# Design review: an antibody Fv against a cyanobacterial peptidase C-terminal domain protein

The starting design is an antibody Fv modelled against a peptidase C-terminal archaeal/bacterial domain-containing protein from Cyanophyceae.

Starting design: VH: EVQLQESGPSLVKPSQTLSLTCSVTGDSVSSRLKSWIRKFPGNKLEYMGYINILGSTSYHPSLKSRISITRDTSKNQYYLQLNSVTTEDTATYYCASGGMRVWGAGTTVTVSS VL: DIVLTQSPATLSVTPGDSVSLSCRASQSVNNRLHWYQQKSHESPRLLIKYANQRNSGIPSRFSGSGSGTDFTLSINSVETEDFGMYFCQQGLGGTVTFGGGTKLEIK

Target: MRPQSLFRTSAALLVGATLLCSSSAIATPDQARAYLENAAYDELPDYVFSGRPLTGSIAGGQYTHRTVRLRAGVEYIFMAACDDYCTDVDLYLYDRYGQTLLDSDSDTDDYPIISFTPSNTGNYRLSIQMYTCSNSTCGYAIGTLTR

In silico complex, binder last:
Amino acid sequence: MRPQSLFRTSAALLVGATLLCSSSAIATPDQARAYLENAAYDELPDYVFSGRPLTGSIAGGQYTHRTVRLRAGVEYIFMAACDDYCTDVDLYLYDRYGQTLLDSDSDTDDYPIISFTPSNTGNYRLSIQMYTCSNSTCGYAIGTLTR
Amino acid sequence: EVQLQESGPSLVKPSQTLSLTCSVTGDSVSSRLKSWIRKFPGNKLEYMGYINILGSTSYHPSLKSRISITRDTSKNQYYLQLNSVTTEDTATYYCASGGMRVWGAGTTVTVSS
Amino acid sequence: DIVLTQSPATLSVTPGDSVSLSCRASQSVNNRLHWYQQKSHESPRLLIKYANQRNSGIPSRFSGSGSGTDFTLSINSVETEDFGMYFCQQGLGGTVTFGGGTKLEIK
């Protein structure tokens, strides 16, 4: 039985309740980070994360935005992942005003990756769309990698 | 499901160049990191190198002067070239994808006069 | 280079036995150690990644443990299909190395 709460009173039991929460990994922003780190380890071994990957949760169909400061002439890789309840997350890079799309990755069967070498030092806007999410929210992770 | 298959000569003479092809089906050749590995007689495995999703390569230091890994996205293939082979290059050669999560069937290459 | 030493070189067992295979690294590899199986006339198959995570489709009788320098692959109740070579592997982004292998054979 899988009610929403397994930790009601012992008389309830919940439990009936349930069950369900174990110390096993569950769908979370931390799961998304683990998927991102494994994907980068496997696919981009020459690159290292520039800072800690950013994580969060958003509802299906929603966007989240980040301002990133990039140096001219440096090759940056942006990579994203999501949790088990998410079937697709998309990545977009814009100019600092969010007006000009510079690159995007919206493929449905891979974690998105953008490679970008800016012409100008300055702020840019990185956007993630939680395209499909089977829960009320899904976890995501975003990494910036350099070499 | 991703599948990889090696092809090329089974016999190469010393001092020649060994050229192998890995054909990829079920995914793009550039969607995941691609590797070459070889197994010597006696079951010793050696990682030869990779080409990553951005086209950058990395090679085993002992091979760096004579190895080249390239790819052709229009044919969905990637390649191993090993120059100036000796009998010590006799091995079974494997291609692999995604941190060696999926391996090809392997092709045995003998270097002999 | 990081040397991976596998022991024993050969392990002779009867189906149903439980076994442990050792892989020791010459310096810490944290949890970035992986285990492969290679049966006769087949290519290697990834069993365990990151020391203790079973790869998709791998039977639960396979498990991995360890961190740093000492790692173990355990097989509970060996089946006839499990005989073959087992290799550990470390490294990505640098020099990748494999252990010398353990041959699991029928007694």

Binder residues carry HC (heavy chain) or LC (light chain) and are numbered sequentially along each chain. Unprefixed residues belong to the target.

The Fv sits over an acidic stretch. HC R32 forms salt bridges with E43 and D110, and HC R101 with D42. HC L33 and HC Y50 cover P45, while HC I53 and HC L54 meet a hydrophobic patch of L44, Y47, I77 and I113. The light chain lies against N38, Y41 and D42.

All structures and binding effects are computed and await experimental confirmation.

## HC R32→S/HC L33→V/LC L92→I

Following these substitutions, the binder is predicted to bind far less tightly than the starting design. No reliable pose emerges. Serine cannot replace the arginine's salt bridges, a plausible cost, although both altered leucines are also interface residues.

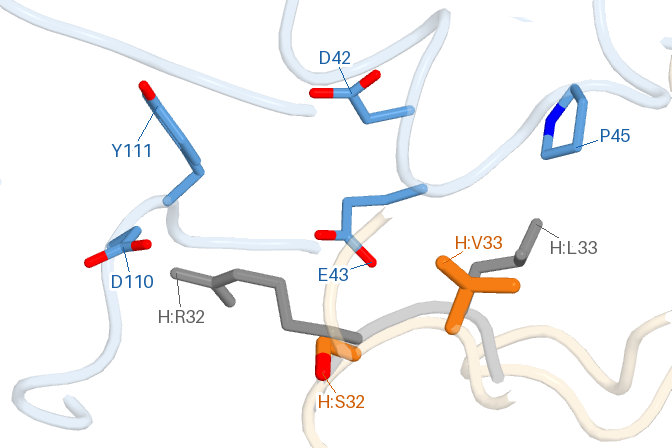
HC R32→S and HC L33→V near E43, P45 and D110, with old side chains gray, new ones orange and target residues blue. These views use one predicted model apiece and draw its polar contacts as dashes; some don't hold up in repeat predictions, and the text doesn't count them.

## HC L33→V/LC G93→H

In silico, this variant's affinity declines relative to the starting design. Valine keeps the backbone hydrogen bond to E43 but loses P45, perhaps because it is shorter, and HC Y50 stops packing against D46. The histidine finds no lasting partner where glycine grazes P45.

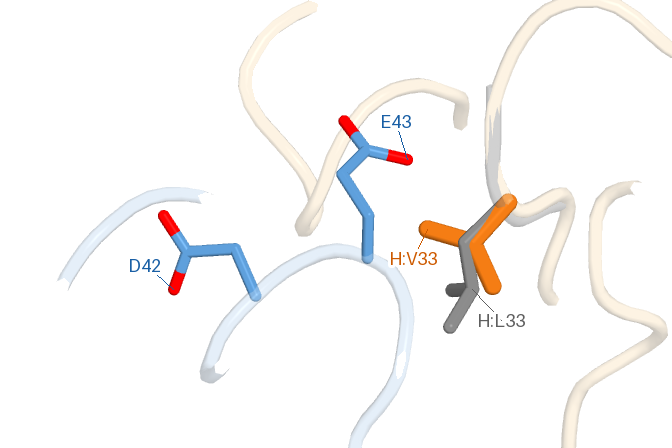
HC L33→V beside D42 and E43, with the old binder laid onto the new pose.

## HC S56→N/LC G94→T

This pair likely makes a better binder than the starting design, and both substitutions carry forward. Asparagine trades serine's hydrogen bond to R147 for one to Y47, while LC position 94 makes no stable contact before or after. The new bond may help, but neither substitution is tested alone.

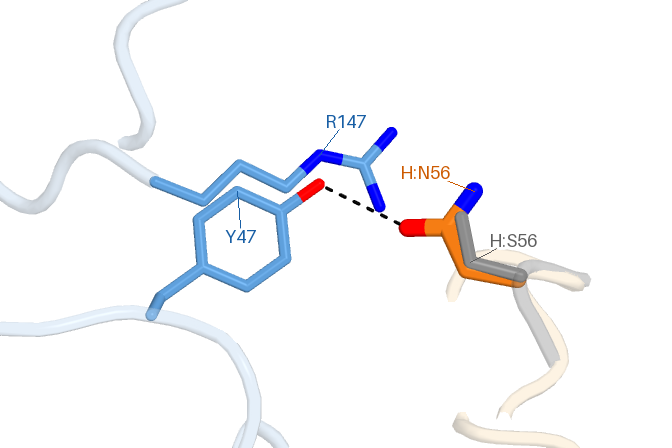
HC S56→N with Y47 and R147, with the old binder laid onto the new pose.

## HC L54→W/HC N56→H/HC G99→I

For this variant, predicted affinity falls sharply relative to the best design so far, and its placement is uncertain. Tryptophan may crowd the leucine's site against L44, Y47 and I77. Histidine may forfeit the Y47 hydrogen bond, and isoleucine adds bulk where glycine skims D42.

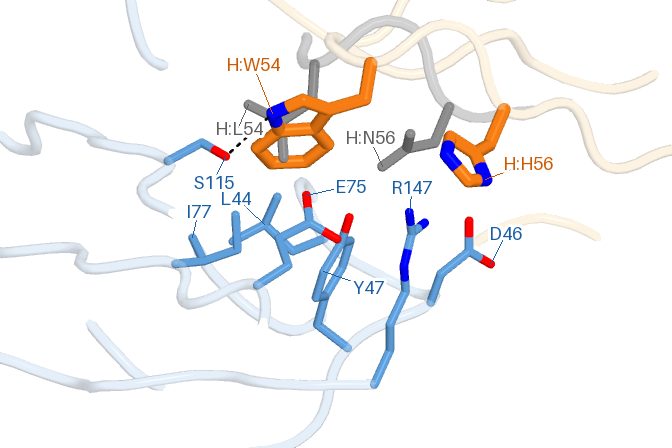
HC L54→W and HC N56→H near L44, Y47, I77 and R147.

## HC R32→K/HC Y50→G/LC L92→F

The short version: likely much worse binding, in a shifted pose. Removing the HC Y50 side chain gives up packing on P45 and hydrogen bonds to D46. Phenylalanine loses the leucine's hold on Y41 and P45, and lysine rests against E43 and Y111 without the arginine's salt bridges. These losses cannot be weighed separately.

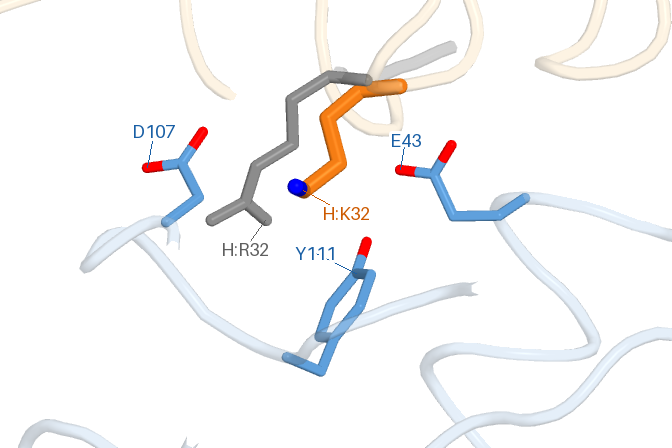
HC R32→K near E43, D107 and Y111, with the old binder laid onto the new pose.

## HC N52→H/HC L54→I

With these substitutions, the binder is expected to bind far less tightly, and it finds no convincing pose. HC N52 lightly contacts E43, L44 and Y47, where a ring may not fit. Isoleucine branches nearer the backbone than leucine and may suit the hydrophobic patch less well.

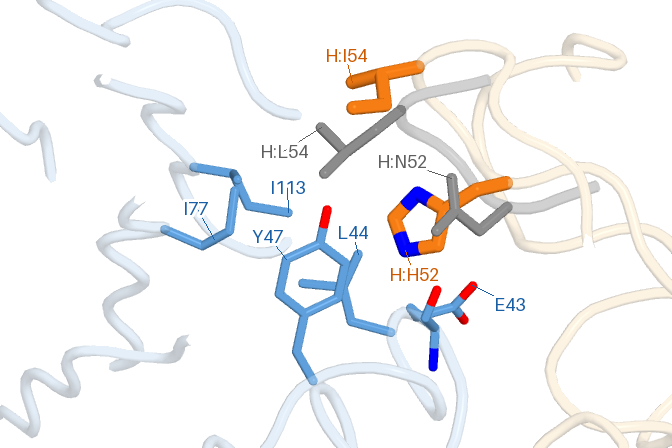
HC N52→H and HC L54→I near E43, L44, Y47 and I77, with the variant laid onto the earlier pose.

## HC L33→F/LC Y50→W

Computed affinity declines steeply from the best design so far. HC L33 fits against E43 and P45, while LC Y50 contacts N38 and Y41 and hydrogen-bonds to D42. Both replacements are larger and tryptophan lacks the hydroxyl, but without a dependable pose, crowding is only a guess.

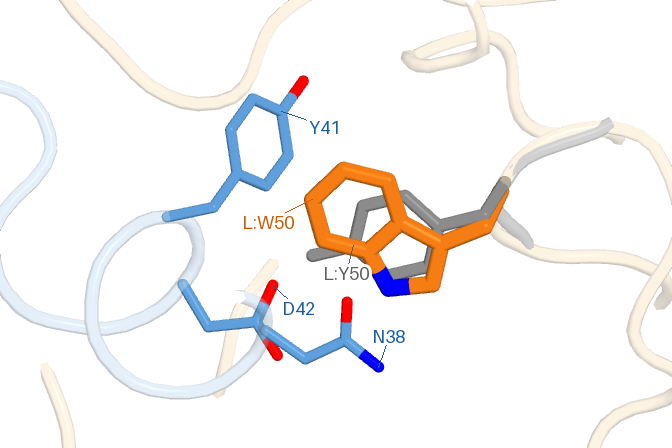
LC Y50→W near N38, Y41 and D42, with the variant laid onto the earlier pose.

## HC R32→K/HC L54→F/LC Y50→G

This is likely a better binder than the best design so far, and all three substitutions carry forward. Phenylalanine keeps L44 and I77, leaves Y47 and reaches I113 and S115, possibly filling the patch better. Lysine retains the D110 salt bridge but only packs against E43.

Glycine gives up the tyrosine's contacts, while LC K49 gains a salt bridge to D42 that may compensate. HC N56 loses its Y47 bond, which therefore appears dispensable.

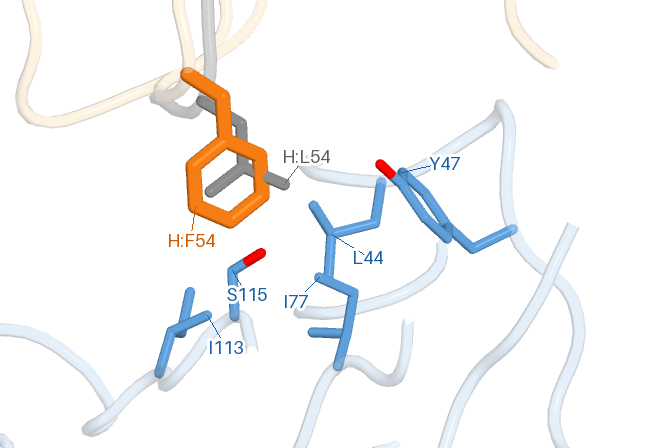
HC L54→F among L44, Y47, I77, I113 and S115.

## HC D27→R/HC G99→R

Modelled affinity falls far below that of the best design so far. Locally, both arginines look attractive: HC R27 replaces a like-charge approach to D110 with salt bridges to D109 and D110, and HC R99 engages Y41, D42 and P45.

However, the pose shifts. HC F54 loses I113, LC K49 loses D42, and LC G91 loses its backbone bond to Y41. The new contacts seem to cost more in overall fit than they supply.

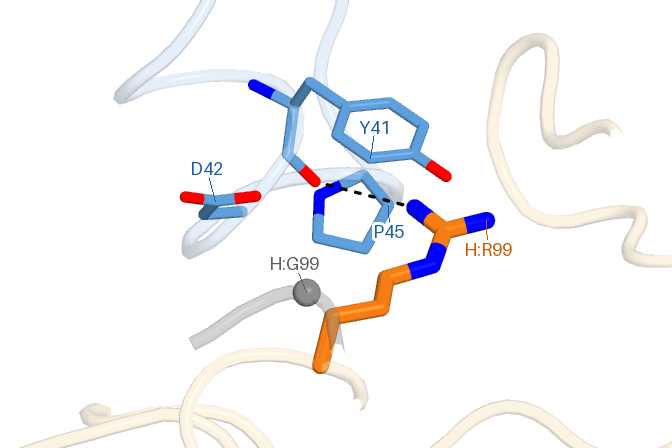
HC G99→R beside Y41, D42 and P45.

## HC G98→Y/LC H34→V

In short, binding is likely better, and both substitutions carry forward. The contacts do not explain why. Neither new residue steadily touches the target, whereas the glycine brushes D42 and E43, and both LC H34 and LC G91 previously hydrogen-bond to Y41.

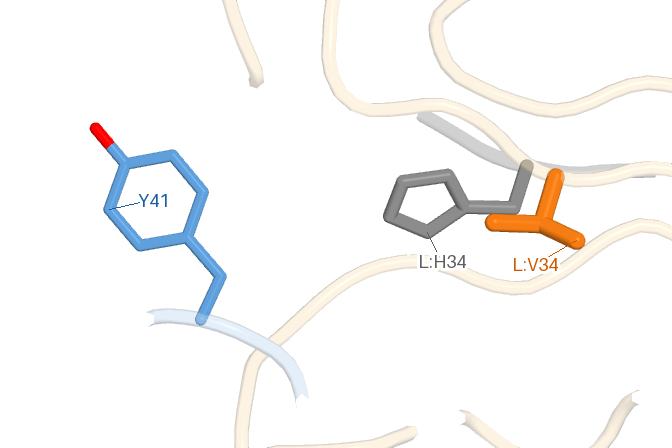
LC H34→V near Y41.

## HC Y98→G/LC G50→Y/LC G91→N

Following these substitutions, the binder is predicted to bind less tightly. The restored LC Y50 regains N38 and D42, and HC N56 regains Y47, but the LC K49 salt bridge and LC L92 packing on Y41 disappear. HC G98 only grazes E43 and LC N91 has no stable partner, so the exchange may be a net loss.

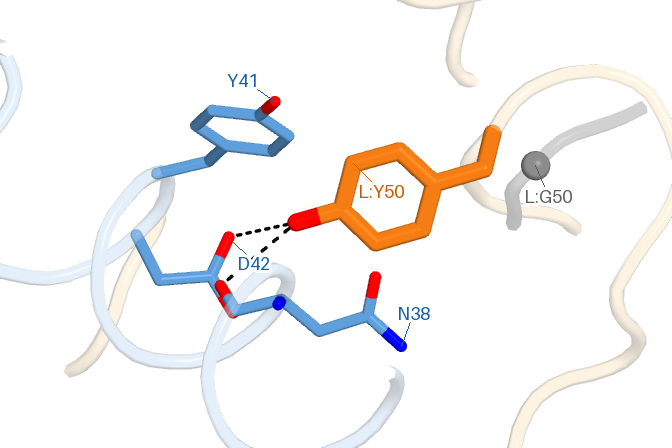
LC G50→Y beside N38, Y41 and D42.

## LC G50→Y/LC V96→M

In silico, affinity is on par with the best design so far, which is retained. Tyrosine adds hydrogen bonds to D42 and the N38 backbone, and HC N56 again reaches Y47. LC position 96 makes no steady contact either way. The extra bonds may merely offset the cost of shedding water.

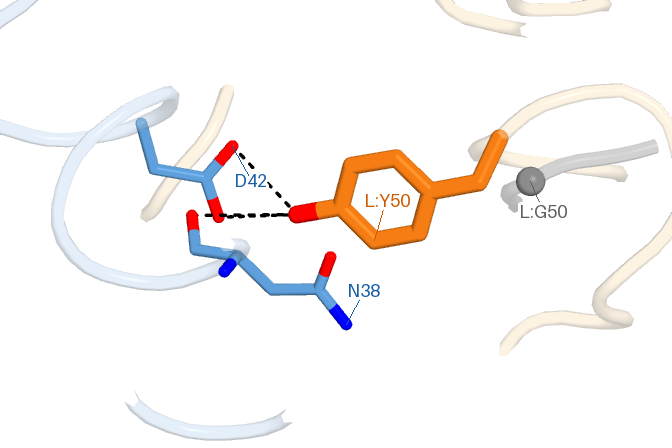
LC G50→Y with N38 and D42.

## HC N52→D/HC Y98→G/LC G50→Y

This combination likely makes a much poorer binder, and it adopts a different pose. Aspartate pairs with the target's R33, close to E37, while LC Y50 meets D42 and Y111. The original asparagine borders E43 and D46, so charge repulsion could drive the move, though the two reversions may contribute.

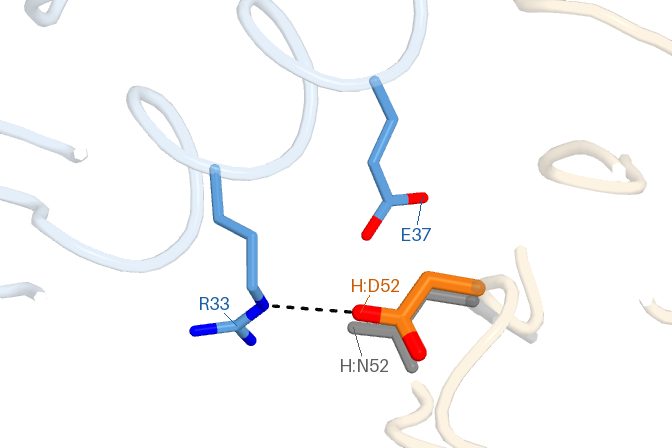
HC N52→D near target R33 and E37, with the old binder laid onto the new pose.

## HC Y98→G/LC G91→N/LC V96→M

For this variant, predicted affinity stays level, and nothing carries forward. At positions previously without steady contacts, methionine now packs against P45, while glycine and asparagine brush D42. Gains elsewhere, including HC I53 on L44 and HC F54 on Y47, may balance LC L92 leaving Y41. HC Y98 appears dispensable in this combination.

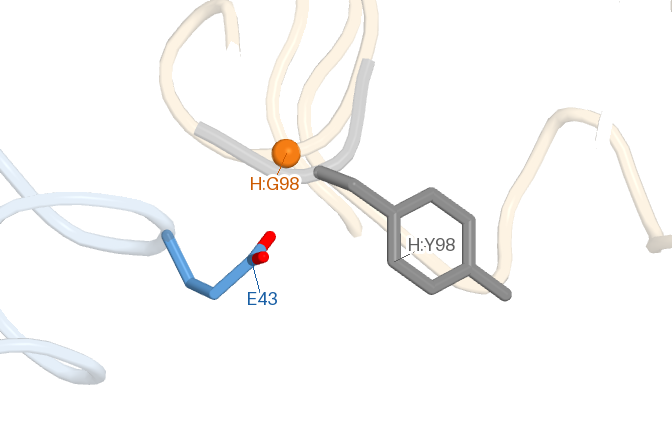
HC Y98→G near E43.

## LC G50→Y/LC G91→N

The short version: likely no change in binding, and the pair is not kept. Where neither glycine holds the target, tyrosine recovers N38 and D42 and asparagine skims D42. Added heavy-chain hydrogen bonds to D46 and Y47 bring no evident net benefit.

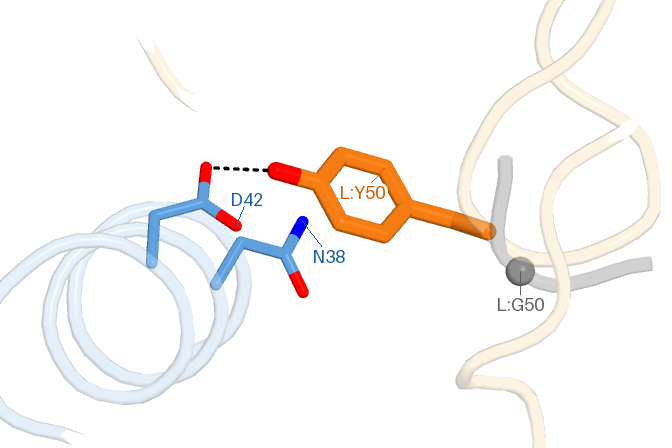
LC G50→Y beside N38 and D42.

## The final design and what the target wants

The best design overall carries HC R32→K/HC L54→F/HC S56→N/HC G98→Y and LC H34→V/LC Y50→G/LC G94→T. It is predicted to bind far better than the starting design, with a confidently modelled interface.

Final design: VH: EVQLQESGPSLVKPSQTLSLTCSVTGDSVSSKLKSWIRKFPGNKLEYMGYINIFGNTSYHPSLKSRISITRDTSKNQYYLQLNSVTTEDTATYYCASYGMRVWGAGTTVTVSS VL: DIVLTQSPATLSVTPGDSVSLSCRASQSVNNRLVWYQQKSHESPRLLIKGANQRNSGIPSRFSGSGSGTDFTLSINSVETEDFGMYFCQQGLGTTVTFGGGTKLEIK

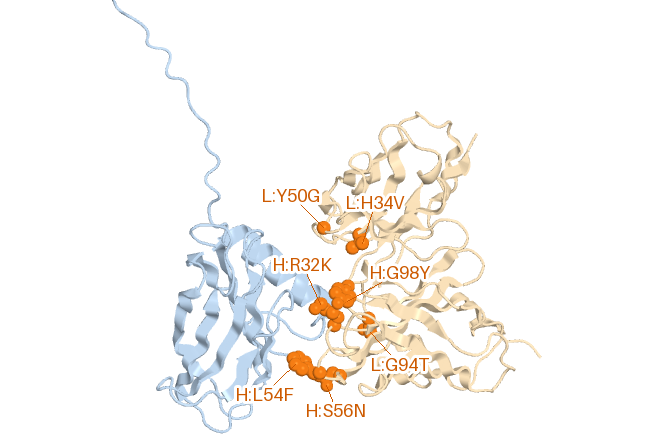
The final complex, with the target pale blue, the binder pale orange and side chains that differ from the start as orange spheres.

The predictions favor hydrophobic packing bordered by positive charge. At the center, they favor leucine at HC 33 against E43 and P45, and tyrosine at HC 50 to cover P45 and hydrogen-bond to D46. HC I53 and HC F54 supply nonpolar surface for L44, I77 and I113. Around them, HC R101 and LC K49 pair with D42, HC K32 lies against E43 and Y111, and LC R32 and LC L92 pack against Y41. LC 50 can accommodate glycine or tyrosine.

Because every substitution comes in a combination, the warnings are tentative. The predictions disfavor variants that resize HC L33, strip HC Y50, replace HC N52 with histidine or aspartate, put tryptophan or isoleucine at HC 54, or enlarge HC G99. Overall, they favor preserving the pose over adding salt bridges or hydrogen bonds at its expense.